Designing a minibinder against a bacterial DUF4375 domain-containing protein

The starting design is a helical minibinder of 87 residues, set against a bacterial DUF4375 domain-containing protein. All structures and effects on binding described here are computed predictions, not laboratory measurements.

Target sequence: MYDESIKLIEMPEHDSISVCVYCENDDLFALGERINEKYEDAYMNGYNWDALIRFYVGQQAPELMDEIGTDPEAGMFSAYMNYSPENLEKMKRFETHVRQMLANEARLMAFIDANLDDIEWD

Starting binder sequence: SSRREELEAKIRYLEGKISRVEDDMVRIVADFKARMAEVKATYGGKKRAEGEKEAFKRFGPRMYIAQDRKDQFKNKLAATKAELAAL

The two are predicted to dock like this:
């Protein structure tokens, strides 16, 4: 699910591993539009996907979020770490949490609704 | 709207997204050049070499990711054009 919109990318030549969320790809863009239709402040560009994902993963695995950097842009969100076998496993865990957050739209909407005021929307 | 109109609209959408990614790539290059100029103006010798290496580490992933995003849109554009041609 969202196989082309969520990608783990290894860049050893740049000492980097990233999990990228391409929020302008069709499937994720359509979800983002449905979120924004329901929540005016949640215009789901890369900055607000960053806000939502950091909040969700911060609740699921707070220790993981202490180590991961994020780099949002208008059309995407990127989480990153330096390249190492240990960090690759951590980034795979992060990717799994993101895919789990997206796995059930009704559950995602309930999560947003319950935490709307605590998420630091852009 | 008809299937043809839907595909034509998707082509325009994808072309717009590719253009926007290309604009982002221009901006990433400009940011990199600005950082390299700052490093060269501020440091010499070993510190300059370290700063240049750090700039490549900082901006390389952004460019790689932007290229990947552009490639995804290009692949979808090609597939959409092929579907339209088959109507």
């Amino acid at each position: 699910m969202y196989d082309e919109s969520i990608k783990l990318i290894e860049m050893p030549e740049h000492d980097s591993i990233s999990v990228c969320v391409y929020c302008e790809n069709d499937d994720l863009f359509a979800l983002g539009e449905r979120i924004n239709e329901k929540y005016e402040d949640a215009y789901m560009n890369g900055y607000n996907w960053d806000a939502l994902i950091r909040f969700y993963v911060g609740q699921q695995a707070p220790e993981l979020m202490d180590e991961i950097g994020t780099d949002p842009e208008a059309g995407m969100f990127s989480a990153y770490m330096n390249y190492s076998p240990e960090n690759l496993e951590k980034m795979k865990r992060f990717e799994t949490h993101v895919r789990q957050m997206l796995a059930n739209e009704a559950r995602l909407m309930a999560f947003i609704d319950a935490n709307l005021d605590d998420i630091e929307w852009d | 709207s008809s299937r043809r109109e839907e595909l034509e609209a998707k082509i325009r959408y994808l072309e717009g997204k590719i253009s926007r990614v290309e604009d982002d790539m221009v901006r990433i290059v400009a940011d990199f050049k600005a950082r390299m100029a700052e490093v060269k103006a501020t440091y010499g010798g070993k510190k300059r070499a370290e700063g240049e290496k750090e700039a490549f580490k900082r901006f390389g992933p952004r460019m790689y990711i932007a290229q990947d995003r552009k490639d995804q849109f290009k692949n979808k554009l090609a597939a959409t054009k092929a579907e339209l041609a088959a109507l």

The binder's second helix lies across the target's strands. Its P61, Y64 and I65 cover a largely nonpolar patch around target M11, while D68, R69 and Q72 gather around target Y22. At either end, binder K57 and K76 form salt bridges with target D15 and E4. The first helix offers K10, K17 and R20 to an acidic edge formed by target E24 and D26. Each mutant is made from the incumbent, the best design so far, and compared with it.

1. K17E appears strongly detrimental to predicted binding. In the incumbent, K17 on the first helix rests against target E24 and forms a salt bridge with it. The mutant has no reliable placement on the target, so its contacts cannot be read. Reversing the charge probably turns attraction into repulsion at this acidic edge. The starting design remains the incumbent.

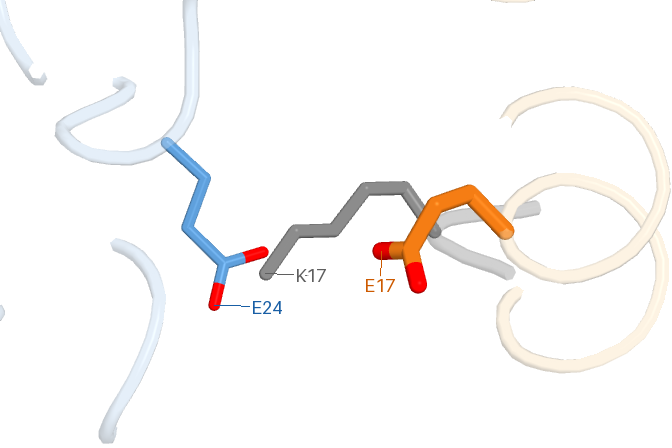
Replacement K17E near target E24, with the old side chain in gray, the new one in orange and target residues in blue. Throughout, dashed lines are the polar contacts of just the one model drawn; the description keeps to bonds found in a majority of the models.

2. Our calculations indicate that Y64H is roughly neutral toward complex formation. On the second helix, tyrosine touches target I9 and M11, whereas the smaller histidine keeps only M11. Elsewhere, binder D68 settles against target K7, binder Y13 loses its hydrogen bond to the backbone of target E24, and binder D24 is no longer close to the like charge of target E73. These shifts may offset one another. The replacement is not kept.

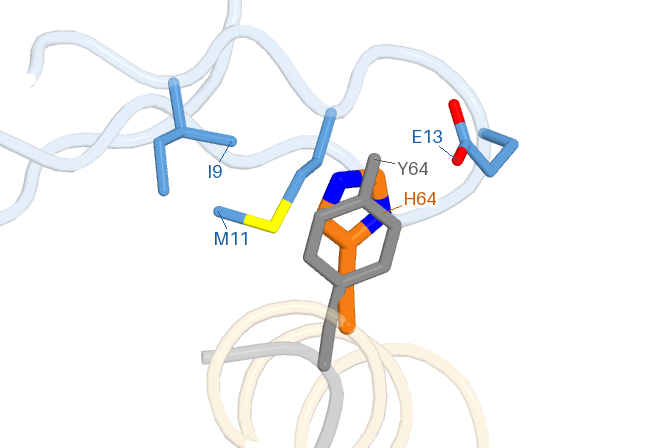
Replacement Y64H, with target I9, M11 and E13.

3. P61L is predicted to render the binder much less potent at binding the target. The proline, on the second helix, nestles against target M11, H14 and S16. With leucine, the model finds no dependable arrangement of the complex. A branched hydrocarbon may suit this partly polar site poorly, but there are no new contacts to confirm that. Proline stays.

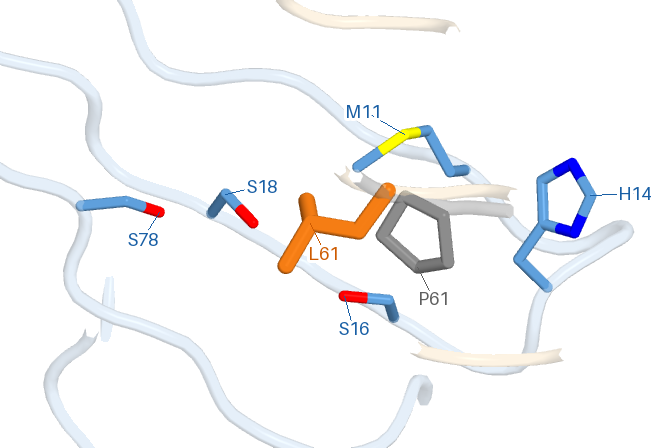
Replacement P61L, with target M11, H14, S16, S18 and S78.

4. R69I appears detrimental to binding in the model. R69, on the second helix, lies against target Y22, and the mutant's position on the target is uncertain. Arginine can lay its long chain along an aromatic ring while offering a charge to nearby acids. Isoleucine has neither the reach nor the charge, which may explain the loss. The incumbent stands.

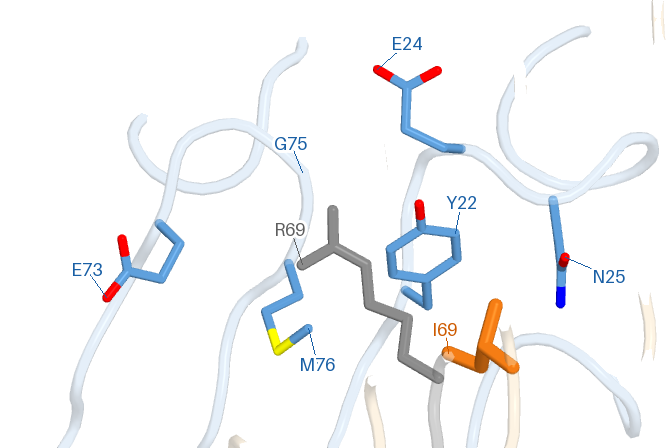
Replacement R69I, with target Y22, E24, N25, E73, G75 and M76.

5. Our calculations indicate that D68L disfavors complex formation. This aspartate on the second helix forms a salt bridge with target K7 and a hydrogen bond with target Y22. Leucine can do neither, and the mutant cannot be placed with confidence. The likely lesson is that these target groups need a polar partner, so D68 is retained.

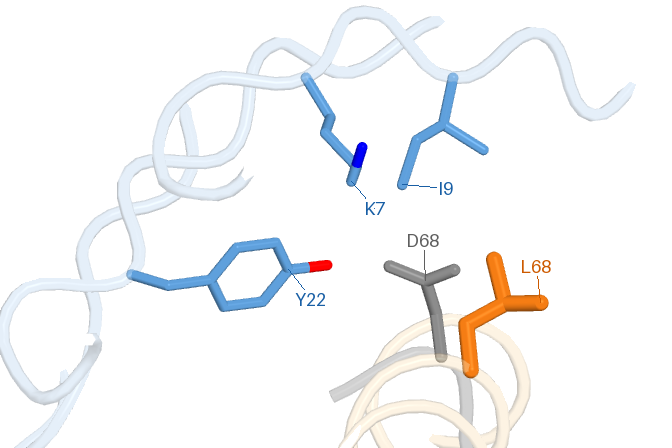
Replacement D68L, with target K7, I9 and Y22.

6. P61R is expected to render the binder far more potent at binding the target. Arginine keeps proline's contacts with target M11 and S16, gives up H14, and extends to target Y80 and a salt bridge with target D71. Its hydrocarbon stem can cover nonpolar surface while its charged tip reaches polar groups, a plausible advantage at this mixed site. Removing proline may also ease the helix, but leucine does that too and fares badly. P61R becomes the incumbent.

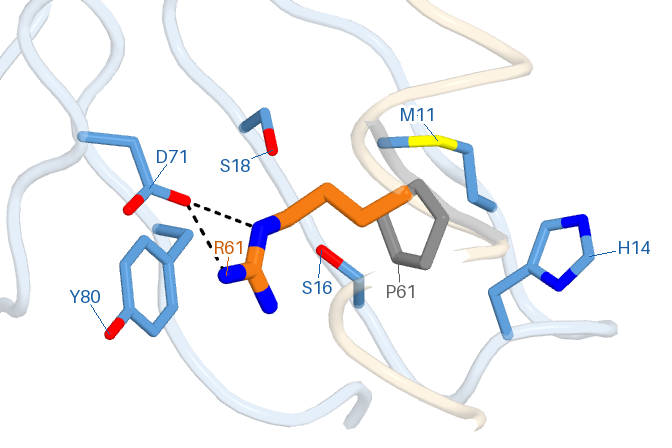
Replacement P61R, with target M11, H14, S16, S18, D71 and Y80.

7. Y64E appears inconsequential for predicted binding. In the new incumbent, Y64 touches target I9, M11 and H14. Glutamate loses I9 and brings its negative charge close to target E13, but it stays against M11 and H14 and forms a hydrogen bond with the histidine. Binder D68 also gains contact with target K7 and I9. The gains may balance the costs, and the replacement is not carried forward.

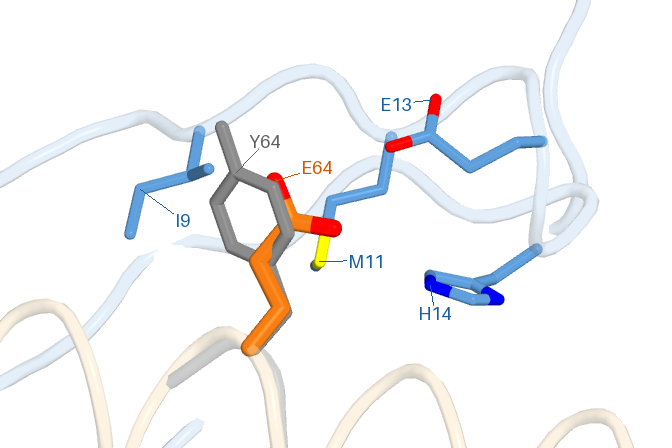
Replacement Y64E, with target I9, M11, E13 and H14.

8. Our calculations indicate that I65Y favors complex formation. Isoleucine, on the second helix, touches target M11, C20, Y22 and M76. Tyrosine gives up Y22 but keeps the others, reaches target S18 and S78, and forms a hydrogen bond with S18. A ring with a polar tip seems well matched to a sulfur-rich patch bordered by serines. The gain comes although binder K17 loses its salt bridge with target E24 and binder Y64 leaves target H14. The incumbent is now P61R+I65Y.

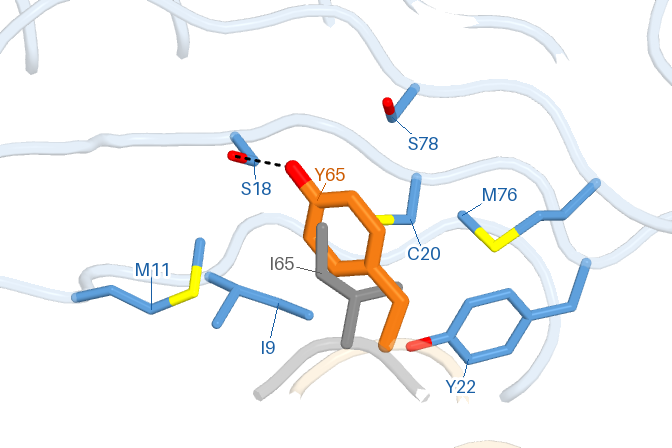
Replacement I65Y, with target I9, M11, S18, C20, Y22, M76 and S78.

9. Q72F is predicted to render the binder neither more nor less potent. In the incumbent, this second-helix glutamine touches target E4 and Y22 and forms hydrogen bonds with target N25 and the E4 backbone. Phenylalanine simply leans on E4 and N25. Either those hydrogen bonds add little over bonds to water, or the ring's packing makes up for them. Glutamine is kept.

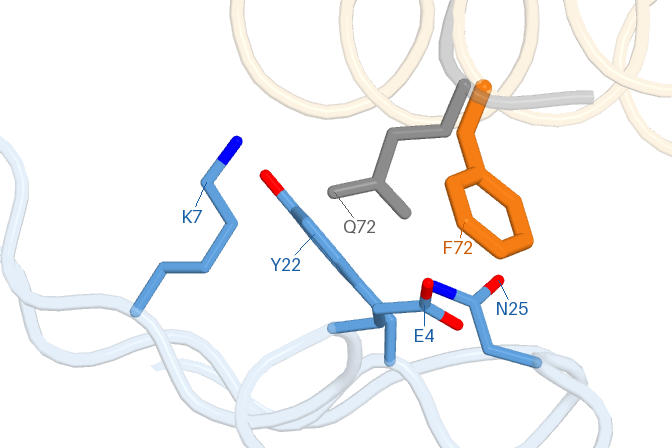
Replacement Q72F, with target E4, K7, Y22 and N25.

10. K10R appears inconsequential for binding in the model. K10, on the first helix, now only grazes target D26, while arginine forms a salt bridge with it. An ion pair at the rim competes with water, which may be why it brings no clear gain. The incumbent is unchanged.

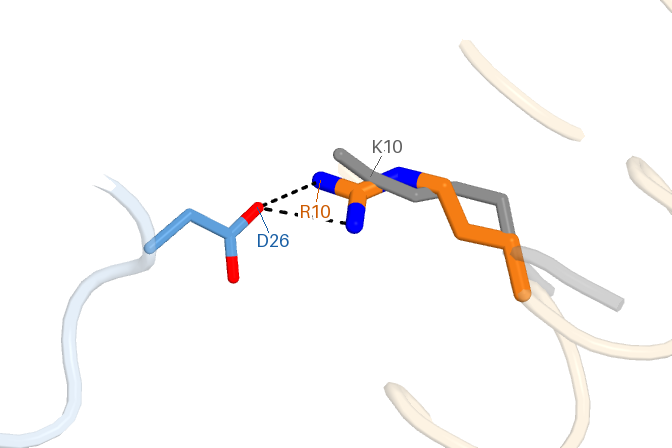
Replacement K10R, with target D26.

11. Our calculations indicate that Y64E, now made on P61R+I65Y, strongly disfavors complex formation. Glutamate again loses target I9, keeps M11 and approaches the like charge of E13. Unlike mutant 7, this one has no hydrogen bond to target H14 and no added packing from binder D68, so the costs probably go unpaid. A replacement tolerated in one background need not be tolerated in another. Y64 stays.

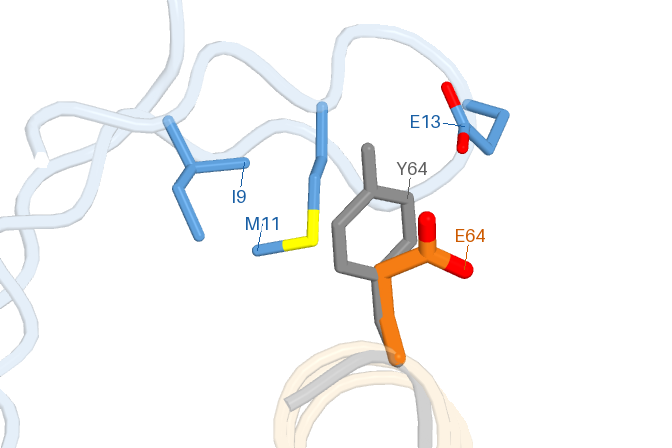
Replacement Y64E, with target I9, M11 and E13.

12. R69Y is expected to render the binder much less potent. By now R69 lies against target Y22, G75 and M76 and forms a salt bridge with target E24. Tyrosine keeps that packing, touches E24 and forms hydrogen bonds with the E24 and G75 backbones, but has no charge. Binder K17 regains its salt bridge with target E24, while binder Q72 loses hold of target E4. Taken with R69I, this suggests that positive charge matters at position 69, though the shift at Q72 may contribute. The replacement is dropped.

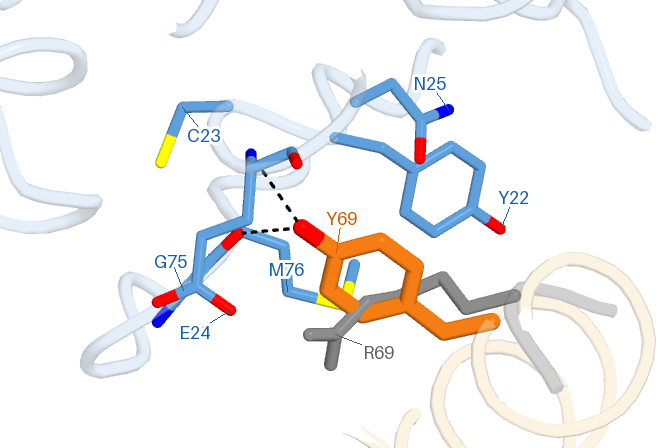
Replacement R69Y, with target Y22, C23, E24, N25, G75 and M76.

13. R61K appears inconsequential for predicted binding. Lysine loses target Y80 and the salt bridge with D71, keeps M11 and S16, and adds contact with H14 and a hydrogen bond to S16. Binder K57 trades its salt bridge with target D15 and its hydrogen bond with N82 for contact with H14 and hydrogen bonds to the H14 and D15 backbones. The bridge from position 61 to target D71 thus seems dispensable when another long, basic side chain takes over. Arginine is retained.

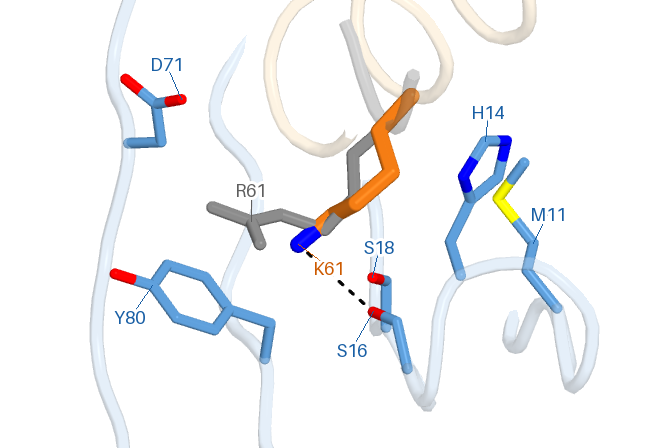
Replacement R61K, with target M11, H14, S16, S18, D71 and Y80.

14. Our calculations indicate that Y65F strongly disfavors complex formation. Phenylalanine keeps the ring's contacts with target M11, S18, C20, M76 and S78 and even adds I9, but the hydrogen bond to S18 is gone. Since the side chains differ only by a hydroxyl, that group probably accounts for much of tyrosine's advantage. Y65 stays.

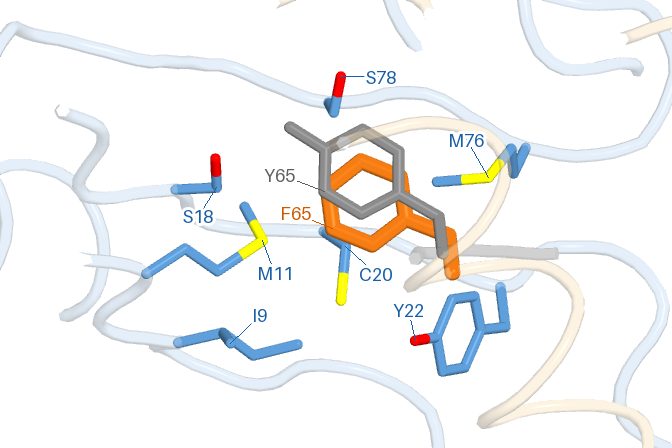
Replacement Y65F, with target I9, M11, S18, C20, Y22, M76 and S78.

15. K57R is predicted to render the binder neither more nor less potent. On the second helix, both side chains rest on target D15, form a salt bridge with it and donate a hydrogen bond to target N82. Arginine adds hydrogen bonds to the target's H14 and D15 backbones without evident benefit. Either basic residue seems adequate beside this loop, and lysine remains.

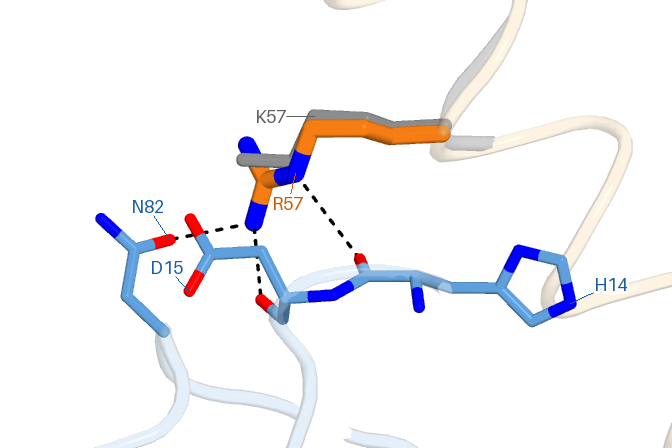
Replacement K57R, with target H14, D15 and N82.

16. R61L appears strongly detrimental to binding in the model. Leucine touches target M11, H14 and S16 but loses Y80 and the salt bridge with D71. Binder K57 exchanges its bonds to target D15 and N82 for backbone hydrogen bonds to H14 and D15, and binder Y65 shifts from target M11 to I9. Lysine has much the same contacts at position 61 and is tolerated, so leucine's lack of a charged, hydrogen-bonding tip is the likelier cause. The incumbent stands.

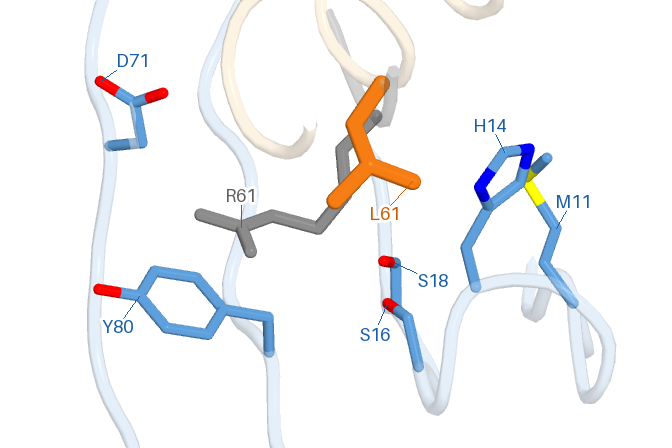
Replacement R61L, with target M11, H14, S16, S18, D71 and Y80.

The best design overall is P61R+I65Y. It is predicted to bind far better than the starting design, and its interface is modelled with confidence.

Final binder sequence: SSRREELEAKIRYLEGKISRVEDDMVRIVADFKARMAEVKATYGGKKRAEGEKEAFKRFGRRMYYAQDRKDQFKNKLAATKAELAAL

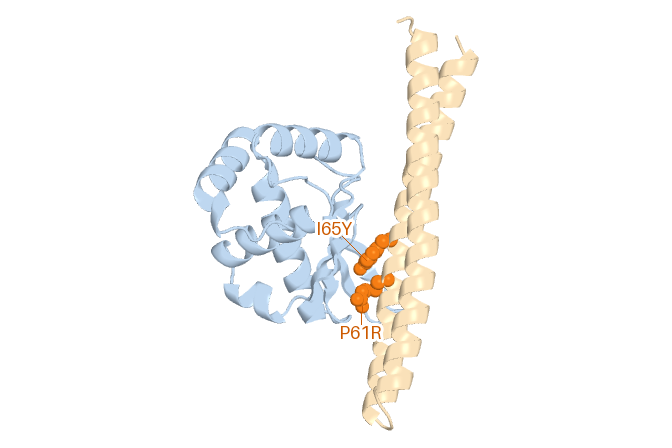
The final complex, with the target in pale blue, the binder in pale orange and the side chains from P61R+I65Y as orange spheres.

The predictions favor an interface carried by the binder's second helix, with side chains that combine packing and polar chemistry. Position 61 prefers a long, basic residue, arginine or lysine, over target M11 and S16. Position 65 prefers tyrosine, with its ring on target M11, C20 and M76 and its hydroxyl bonded to S18. Binder D68 suits target K7 and Y22, binder R69 suits target Y22 and E24, and binder Y64 is a safe cover for target I9 and M11.

Around this core, the predictions support positive charge facing the target's acids. In the final model, binder R20, K57, R58, R62 and K76 pair with target E24, D15, D71, E73 and E4, respectively. Positions 10, 57 and 72 tolerate the replacements tried, without clear gain. The predictions argue against leucine at 61 or 68, phenylalanine at 65, isoleucine or tyrosine at 69, and glutamate at 17 or, with Y65 present, at 64.